A nanobody against a DUF3791 domain-containing protein from Bacillota

The surface covered by this nanobody was a mostly helical face of a small DUF3791 domain-containing protein from Bacillota. Aromatic and aliphatic side chains lay across it, alongside a pair of acidic residues and, near the C-terminus, an arginine. All the structures were computed, and every effect on binding was a judgment drawn from a prediction model's assessment of the interface, with nothing measured.

The target sequence: MSQTLQFKVFCIEQYKNKHNMTGAETMKRFKEYGVFNYLGSFFDVLHSTGAKYIVEDIDMFIAARQ

The starting nanobody, 124 residues long: QVQLVESGGGLVQAGDSLRLACAASGITLRRYVIGWFRQAPGKEREYIARISLSGKITYYADSVKGRYTISRDNAKNTAYLQMNSLKPEDTANYYCAAQRGDPNGTLEEDYDYWGQGTQVTVSS

Numbering runs sequentially along each chain and follows no antibody scheme. At the outset, the binder's CDR2 lay across the target's Tyr38, Phe42 and Asp57 and their neighbors, while CDR1 and CDR3 reached toward the target's Ala64 and Arg65. Each variant was built on the baseline, meaning the best design so far, and compared with it.

L53N was predicted to weaken binding severely. The binder's Leu53, in CDR2, had rested against the target's Tyr38, Met60 and Phe61, with its backbone hydrogen-bonded to Tyr38 and Asp57. With asparagine there, the model could no longer place the binder reliably. The two side chains are similar in size, so the likely problem was a polar amide among hydrophobic neighbors that offered little in exchange for the water it would shed. The starting design remained the baseline.

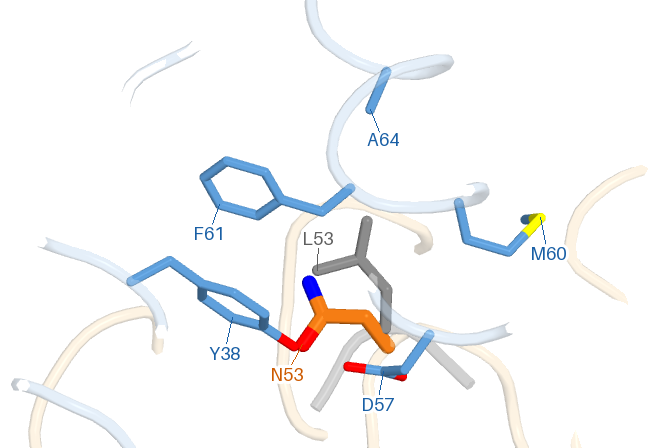
L53N beside the target's Tyr38, Asp57, Met60, Phe61 and Ala64, with the old side chain in gray, the new one in orange and target residues in blue. Only one of the repeated predictions is pictured each time, with dashes for its possible hydrogen bonds; only those that persist from model to model count as bonds in the text.

In the presence of R30F, R31W and K56N, predicted binding appeared greatly diminished. In CDR1, the binder's Arg30 had only grazed the target's Met60, while Arg31 had leaned on Ala64 and hydrogen-bonded to its backbone. Lys56, in CDR2, had lain against the target's Tyr53. The variant had no dependable docking arrangement and was dropped. It removed three positive charges and added two bulky rings at once, so I could not single out a cause.

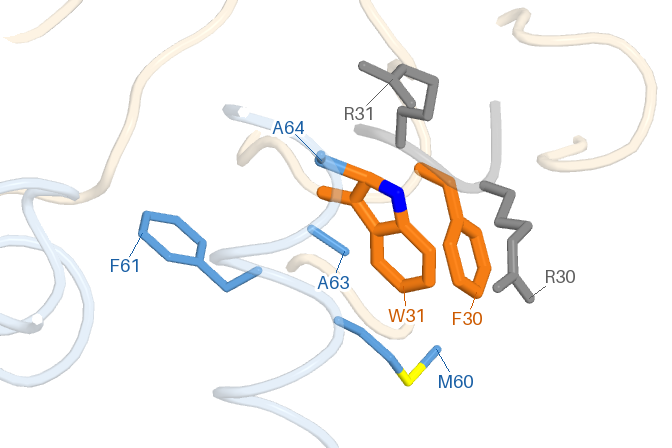
R31W and R30F, shown with the target's Met60, Phe61, Ala63 and Ala64.

Once S54D, R100E and L107F were introduced, the binder was expected to hold the target far more loosely. Its Ser54 had touched the target's Glu56 and hydrogen-bonded to Asp57, and Arg100, in CDR3, had bonded to the backbone of Ala64. Leu107 had made no lasting contact. The new complex was too uncertain to read. An aspartate beside two target carboxylates would plausibly be repelled, although this combination did not isolate that effect, and none of the edits was kept.

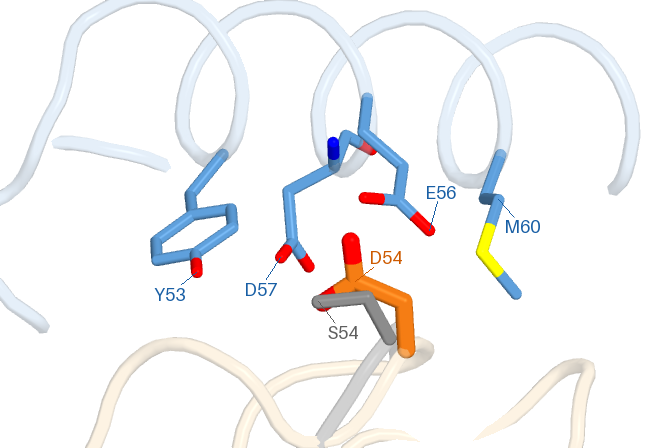
S54D laid onto the earlier design's pose, near the target's Tyr53, Glu56, Asp57 and Met60.

Given I57F, the model expected essentially unaltered binding. The binder's Ile57, in CDR2, had contacted the target's Phe42, Leu46, Thr49 and Asp57. Phenylalanine gave up Leu46, kept the others and reached Val45, Tyr53 and Ile54. Elsewhere, the binder's Arg31 lost its hydrogen bond to Ala64, and Ser54 came away from Glu56. There was evidently room for a ring, but the gains and losses seemed to cancel, and isoleucine stayed in the baseline.

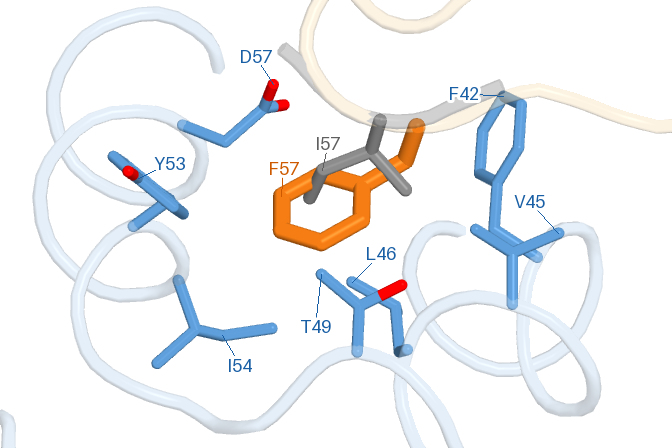
I57F among the target's Phe42, Val45, Leu46, Thr49, Tyr53, Ile54 and Asp57.

The story with R31K and S52R was that the pair was predicted to bind much worse. The binder's Ser52, in CDR2, had sat against the target's Phe42 and hydrogen-bonded to Asp57, while Arg31 had held on to Ala64. No trustworthy complex emerged, and the pair was discarded. Arginine at 52 might have struggled to fit its charged group beside Phe42, but lysine at 31, with different hydrogen-bonding geometry from arginine, could also have contributed.

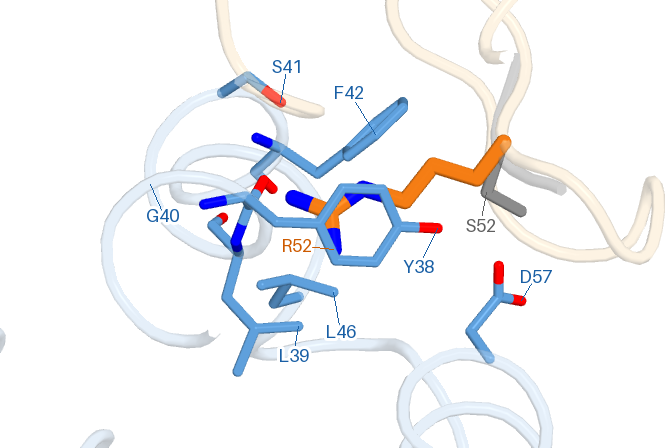
S52R laid onto the earlier design's pose, with the target's Tyr38, Phe42, Leu46, Asp57 and neighboring residues.

I57S was worth a look, because it sharply impaired predicted binding. The model could not settle on a placement once the binder's Ile57 no longer filled the space by the target's Phe42, Leu46 and Thr49. Since phenylalanine had been tolerated here, I inferred that the position needed some nonpolar bulk, and that serine supplied too little. The baseline was unchanged.

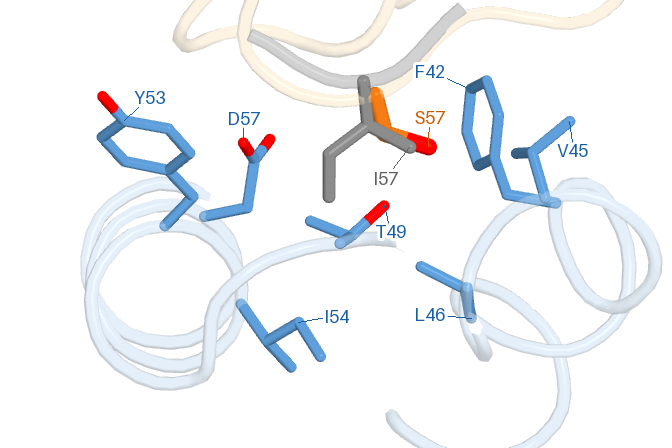
I57S laid onto the earlier design's pose, surrounded by the target's Phe42, Val45, Leu46, Thr49, Tyr53, Ile54 and Asp57.

R31I with V33W weakened binding considerably in the prediction. The binder's Val33, in CDR1, had contacted the target's Tyr38, and Arg31 had bonded to the Ala64 backbone. Isoleucine has no side-chain donor for that bond, and tryptophan may have been too large for the space a valine had occupied. With the variant's position on the target unresolved, I could not separate these possibilities. Neither edit went forward.

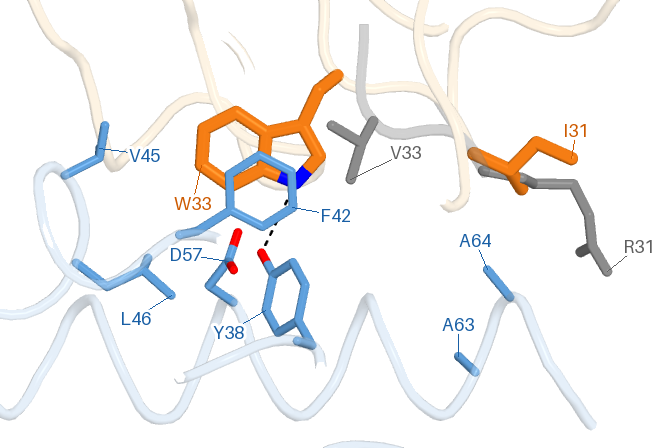
V33W and R31I, shown with target residues including Tyr38, Phe42, Ala63 and Ala64.

With R30G, S52D and L107F present, modelled binding appeared much diminished. The binder's Arg30 had been marginal to the interface and Leu107 had had no steady partner, whereas Ser52 had touched the target's Phe42 and bonded to Asp57. That made a carboxylate at 52 my first suspect, as it would face both a hydrophobic ring and a like charge. Still, the model gave no reliable complex, and the other edits could have disturbed their loops. The variant was set aside.

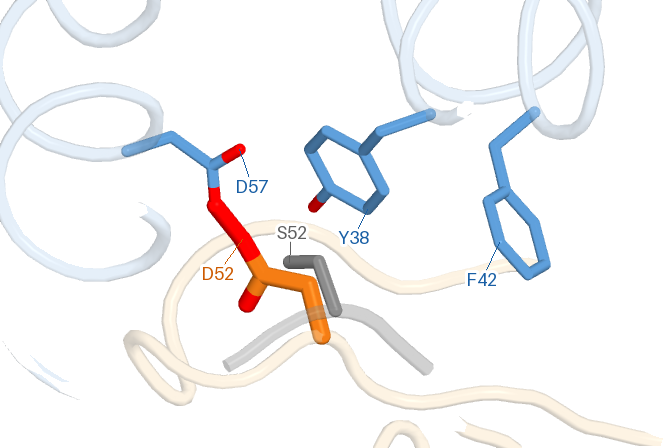
S52D next to the target's Tyr38, Phe42 and Asp57.

Once S52F was adopted, the binder was predicted to grip the target more tightly. The serine's hydrogen bond to the target's Asp57 disappeared, but the phenylalanine retained Phe42 and extended to Val45 and Leu46. Covering that hydrophobic patch was apparently worth more than the polar contact.

The surrounding interface shifted too. The binder's Arg31 gained a backbone hydrogen bond to the target's Arg65, Lys56 met Glu56, and Ile57 reached Tyr53. Meanwhile the binder's Arg50 let go of Ser41, and Leu53 lost its backbone bond to Tyr38. This variant became the baseline.

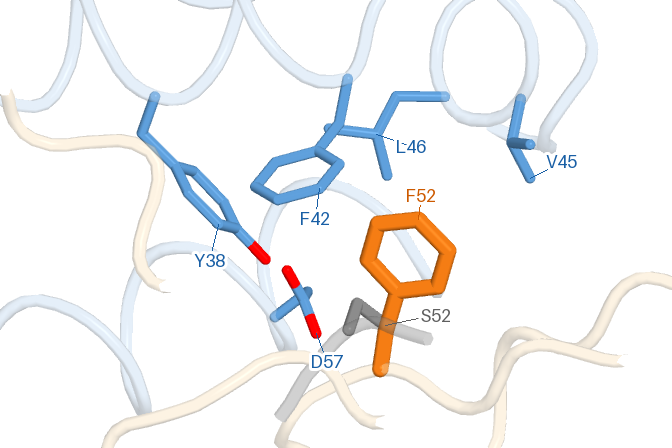
S52F with the target's Tyr38, Phe42, Val45, Leu46 and Asp57.

Given S54G, the model expected diminished binding. In the new baseline, the binder's Ser54 had rested on the target's Glu56 and made a backbone hydrogen bond to Asp57. Glycine merely brushed Asp57 and Met60. The binder also lost the bond from Arg31 to Ala64, the contact of Lys56 with Glu56, and the packing of Arg100 against Arg65. Removing the side chain may have loosened the loop, with effects well beyond the edited site. Serine was retained.

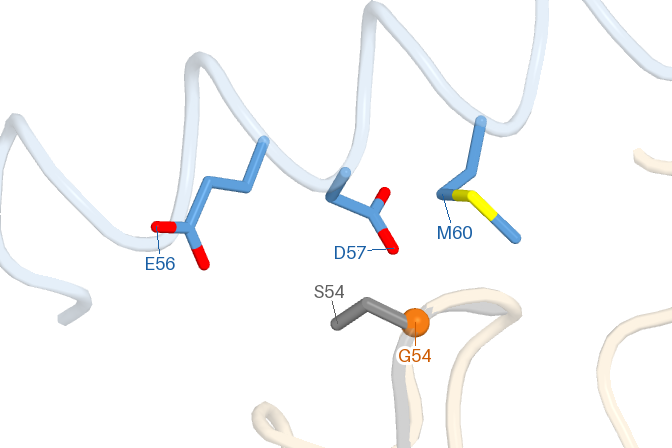
S54G beside the target's Glu56, Asp57 and Met60.

As for R31Q, S54H and N104T, the upshot was far worse predicted binding. The binder's Arg31 had engaged the target's Ala64 and Arg65, Ser54 had lain by Glu56 and Asp57, and Asn104, in CDR3, had just skimmed Asn37. A histidine ring might have crowded the site at 54, but the variant could not be docked with any certainty and the cause stayed open. The baseline kept S52F alone.

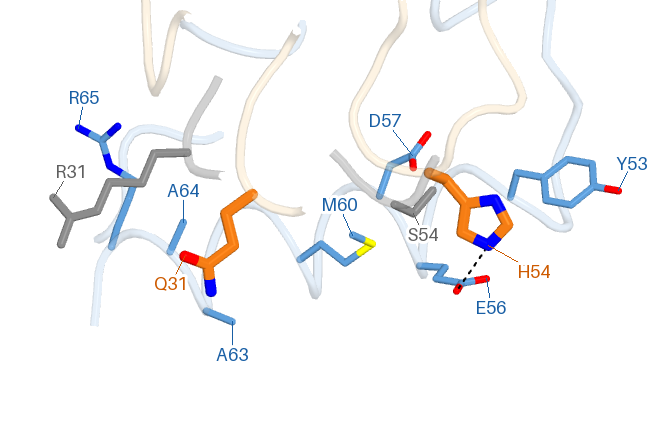
S54H and R31Q, shown with target residues including Glu56, Asp57, Ala64 and Arg65.

R100E merited a look, as it strongly impaired binding in the model. The binder's Arg100 had lain against the target's Arg65 despite their like charges, and glutamate turned that pairing into a salt bridge. However, the binder's Val33 lost contact with Tyr38, and Gly101 lost a backbone hydrogen bond to Ser41. An exposed salt bridge often yields little, because water competes for both partners, and this one may have come at the expense of how the loops sat. The contacts did not fully explain so large a drop. Arginine stayed.

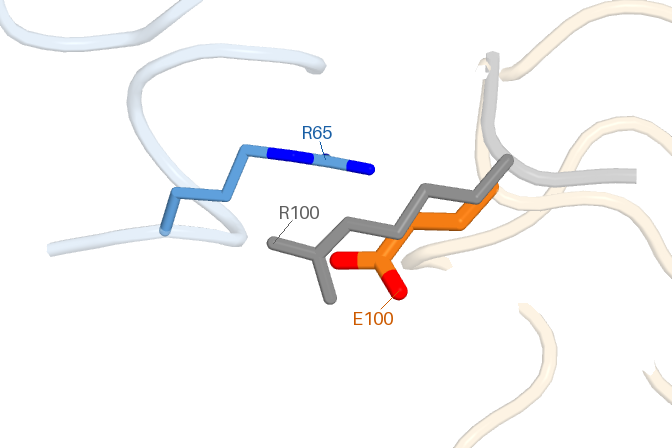
R100E and the target's Arg65.

R50H was computed to weaken binding drastically. The binder's Arg50, at the start of CDR2, had lain against the target's Phe42, and with histidine the model found no convincing complex. Arginine's long chain and flat guanidinium group suit an aromatic neighbor, and the shorter histidine may have been unable to reproduce that fit or to support the nearby loops. The edit was not kept.

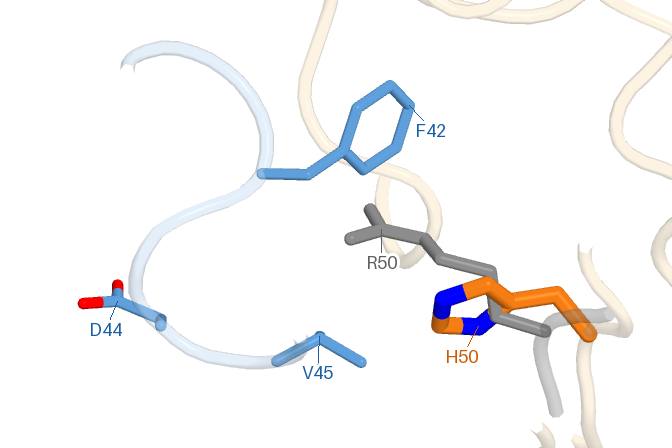
R50H near the target's Phe42, Asp44 and Val45.

In the presence of V33L and L53F, predicted binding appeared enhanced. The binder's Val33 had touched the target's Tyr38 and Phe42, whereas leucine touched only Phe42 in this model. Phe53 preserved the leucine's contacts with Tyr38, Met60 and Phe61 and its backbone bond to Asp57, and now pressed against Asp57 as well.

In CDR3, the binder's Arg100 traded packing against Arg65 for hydrogen bonds with Ala64 and Arg65, and Pro103 met Ser41. The backbone bonds from Arg31 to Arg65 and from Gly101 to Ser41 were lost. Larger hydrophobic side chains plausibly filled the interface better, though neither edit could be credited separately. Both joined S52F in the baseline.

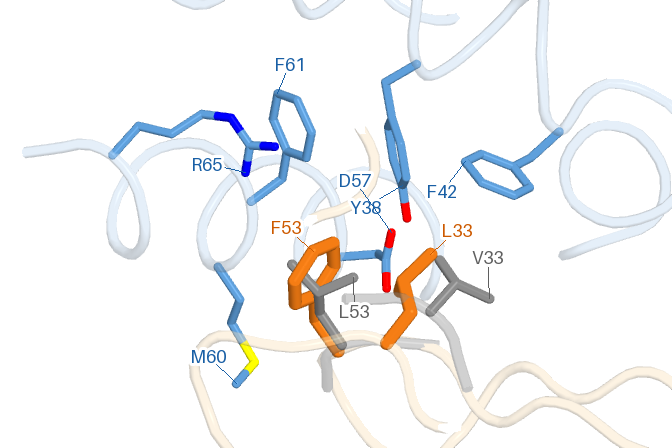
L53F and V33L with the target's Tyr38, Phe42, Asp57, Met60, Phe61 and Arg65.

After R31N, S54N and I57T went in, the binder was expected to bind more tightly. Asn31 kept the arginine's contact with the target's Ala64 without its hydrogen bond. Where the binder's Ser54 had by now only rested on Glu56, Asn54 also lay against Asp57, bonded to it through both side chain and backbone, and bonded to the backbone of the target's Tyr53. Thr57 gave up the isoleucine's contacts with Leu46, Thr49, Tyr53 and Asp57 for one with Val45 and a hydrogen bond to Thr49. The binder's Lys56 lost a salt bridge to Glu56.

The added hydrogen bonds offered a reasonable explanation for the combined gain. Threonine also keeps a branch and a methyl group that serine lacks, which might explain their different fates at 57, although the neighboring residues had changed too. All three edits were carried forward.

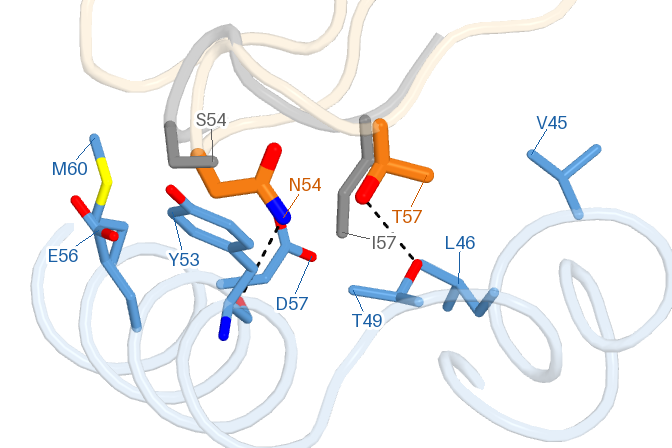
S54N and I57T among the target's Val45, Leu46, Thr49, Tyr53, Glu56, Asp57 and Met60.

Given L33N, the model expected greatly diminished binding. In the current baseline, the binder's Leu33 had nestled against both Tyr38 and Phe42 of the target, and asparagine left the docking undetermined. As at position 53, a polar amide seemed a poor substitute for leucine against aromatic rings. Leucine was retained.

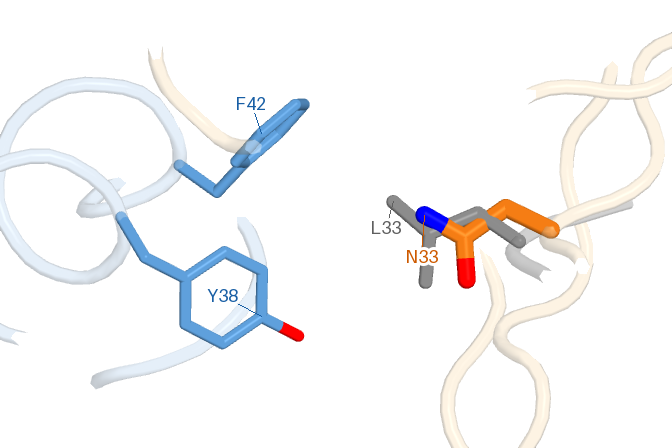
L33N beside the target's Tyr38 and Phe42.

The best design overall therefore carried R31N, V33L, S52F, L53F, S54N and I57T. Its predicted binding was far better than that of the starting design, and its interface was modelled with confidence.

The final sequence: QVQLVESGGGLVQAGDSLRLACAASGITLRNYLIGWFRQAPGKEREYIARIFFNGKTTYYADSVKGRYTISRDNAKNTAYLQMNSLKPEDTANYYCAAQRGDPNGTLEEDYDYWGQGTQVTVSS

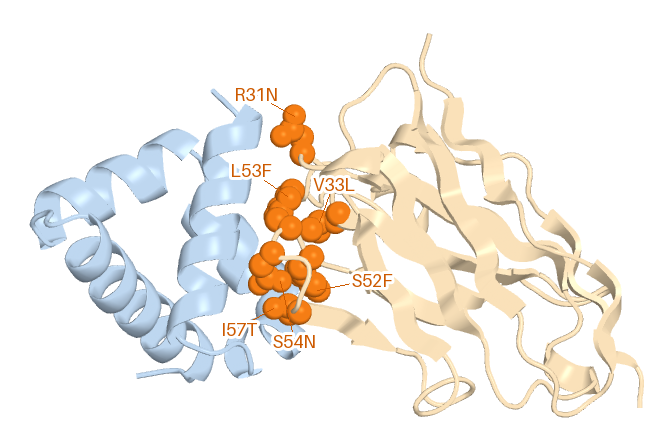
The whole final complex, with the target in pale blue, the binder in pale orange and side chains that differ from the start as orange spheres.

Taken together, the predictions favored hydrophobic cover for the target's aromatic patch. The binder's Phe52 lay over Phe42, Val45 and Leu46, its Phe53 over Tyr38, Met60 and Phe61, and its Leu33 against Tyr38 and Phe42, with Arg50 also bearing on Phe42. Around this core, the favored design had a neutral hydrogen-bonding asparagine at 54, facing the target's Asp57, and a threonine at 57, bonded to Thr49. Asn31 rested on Ala64, and the binder's Arg100 backbone and Asp102 side chain engaged Arg65. Among the retained edits, only S52F was tested alone.

The predictions argued against asparagine at binder positions 33 or 53, glycine at 54, serine at 57 and histidine at 50. They also disfavored glutamate at 100, however inviting the salt bridge looked. Charged residues at 52, aspartate or histidine at 54 and tryptophan at 33 appeared only in combinations that fared poorly, so the case for avoiding them was less certain.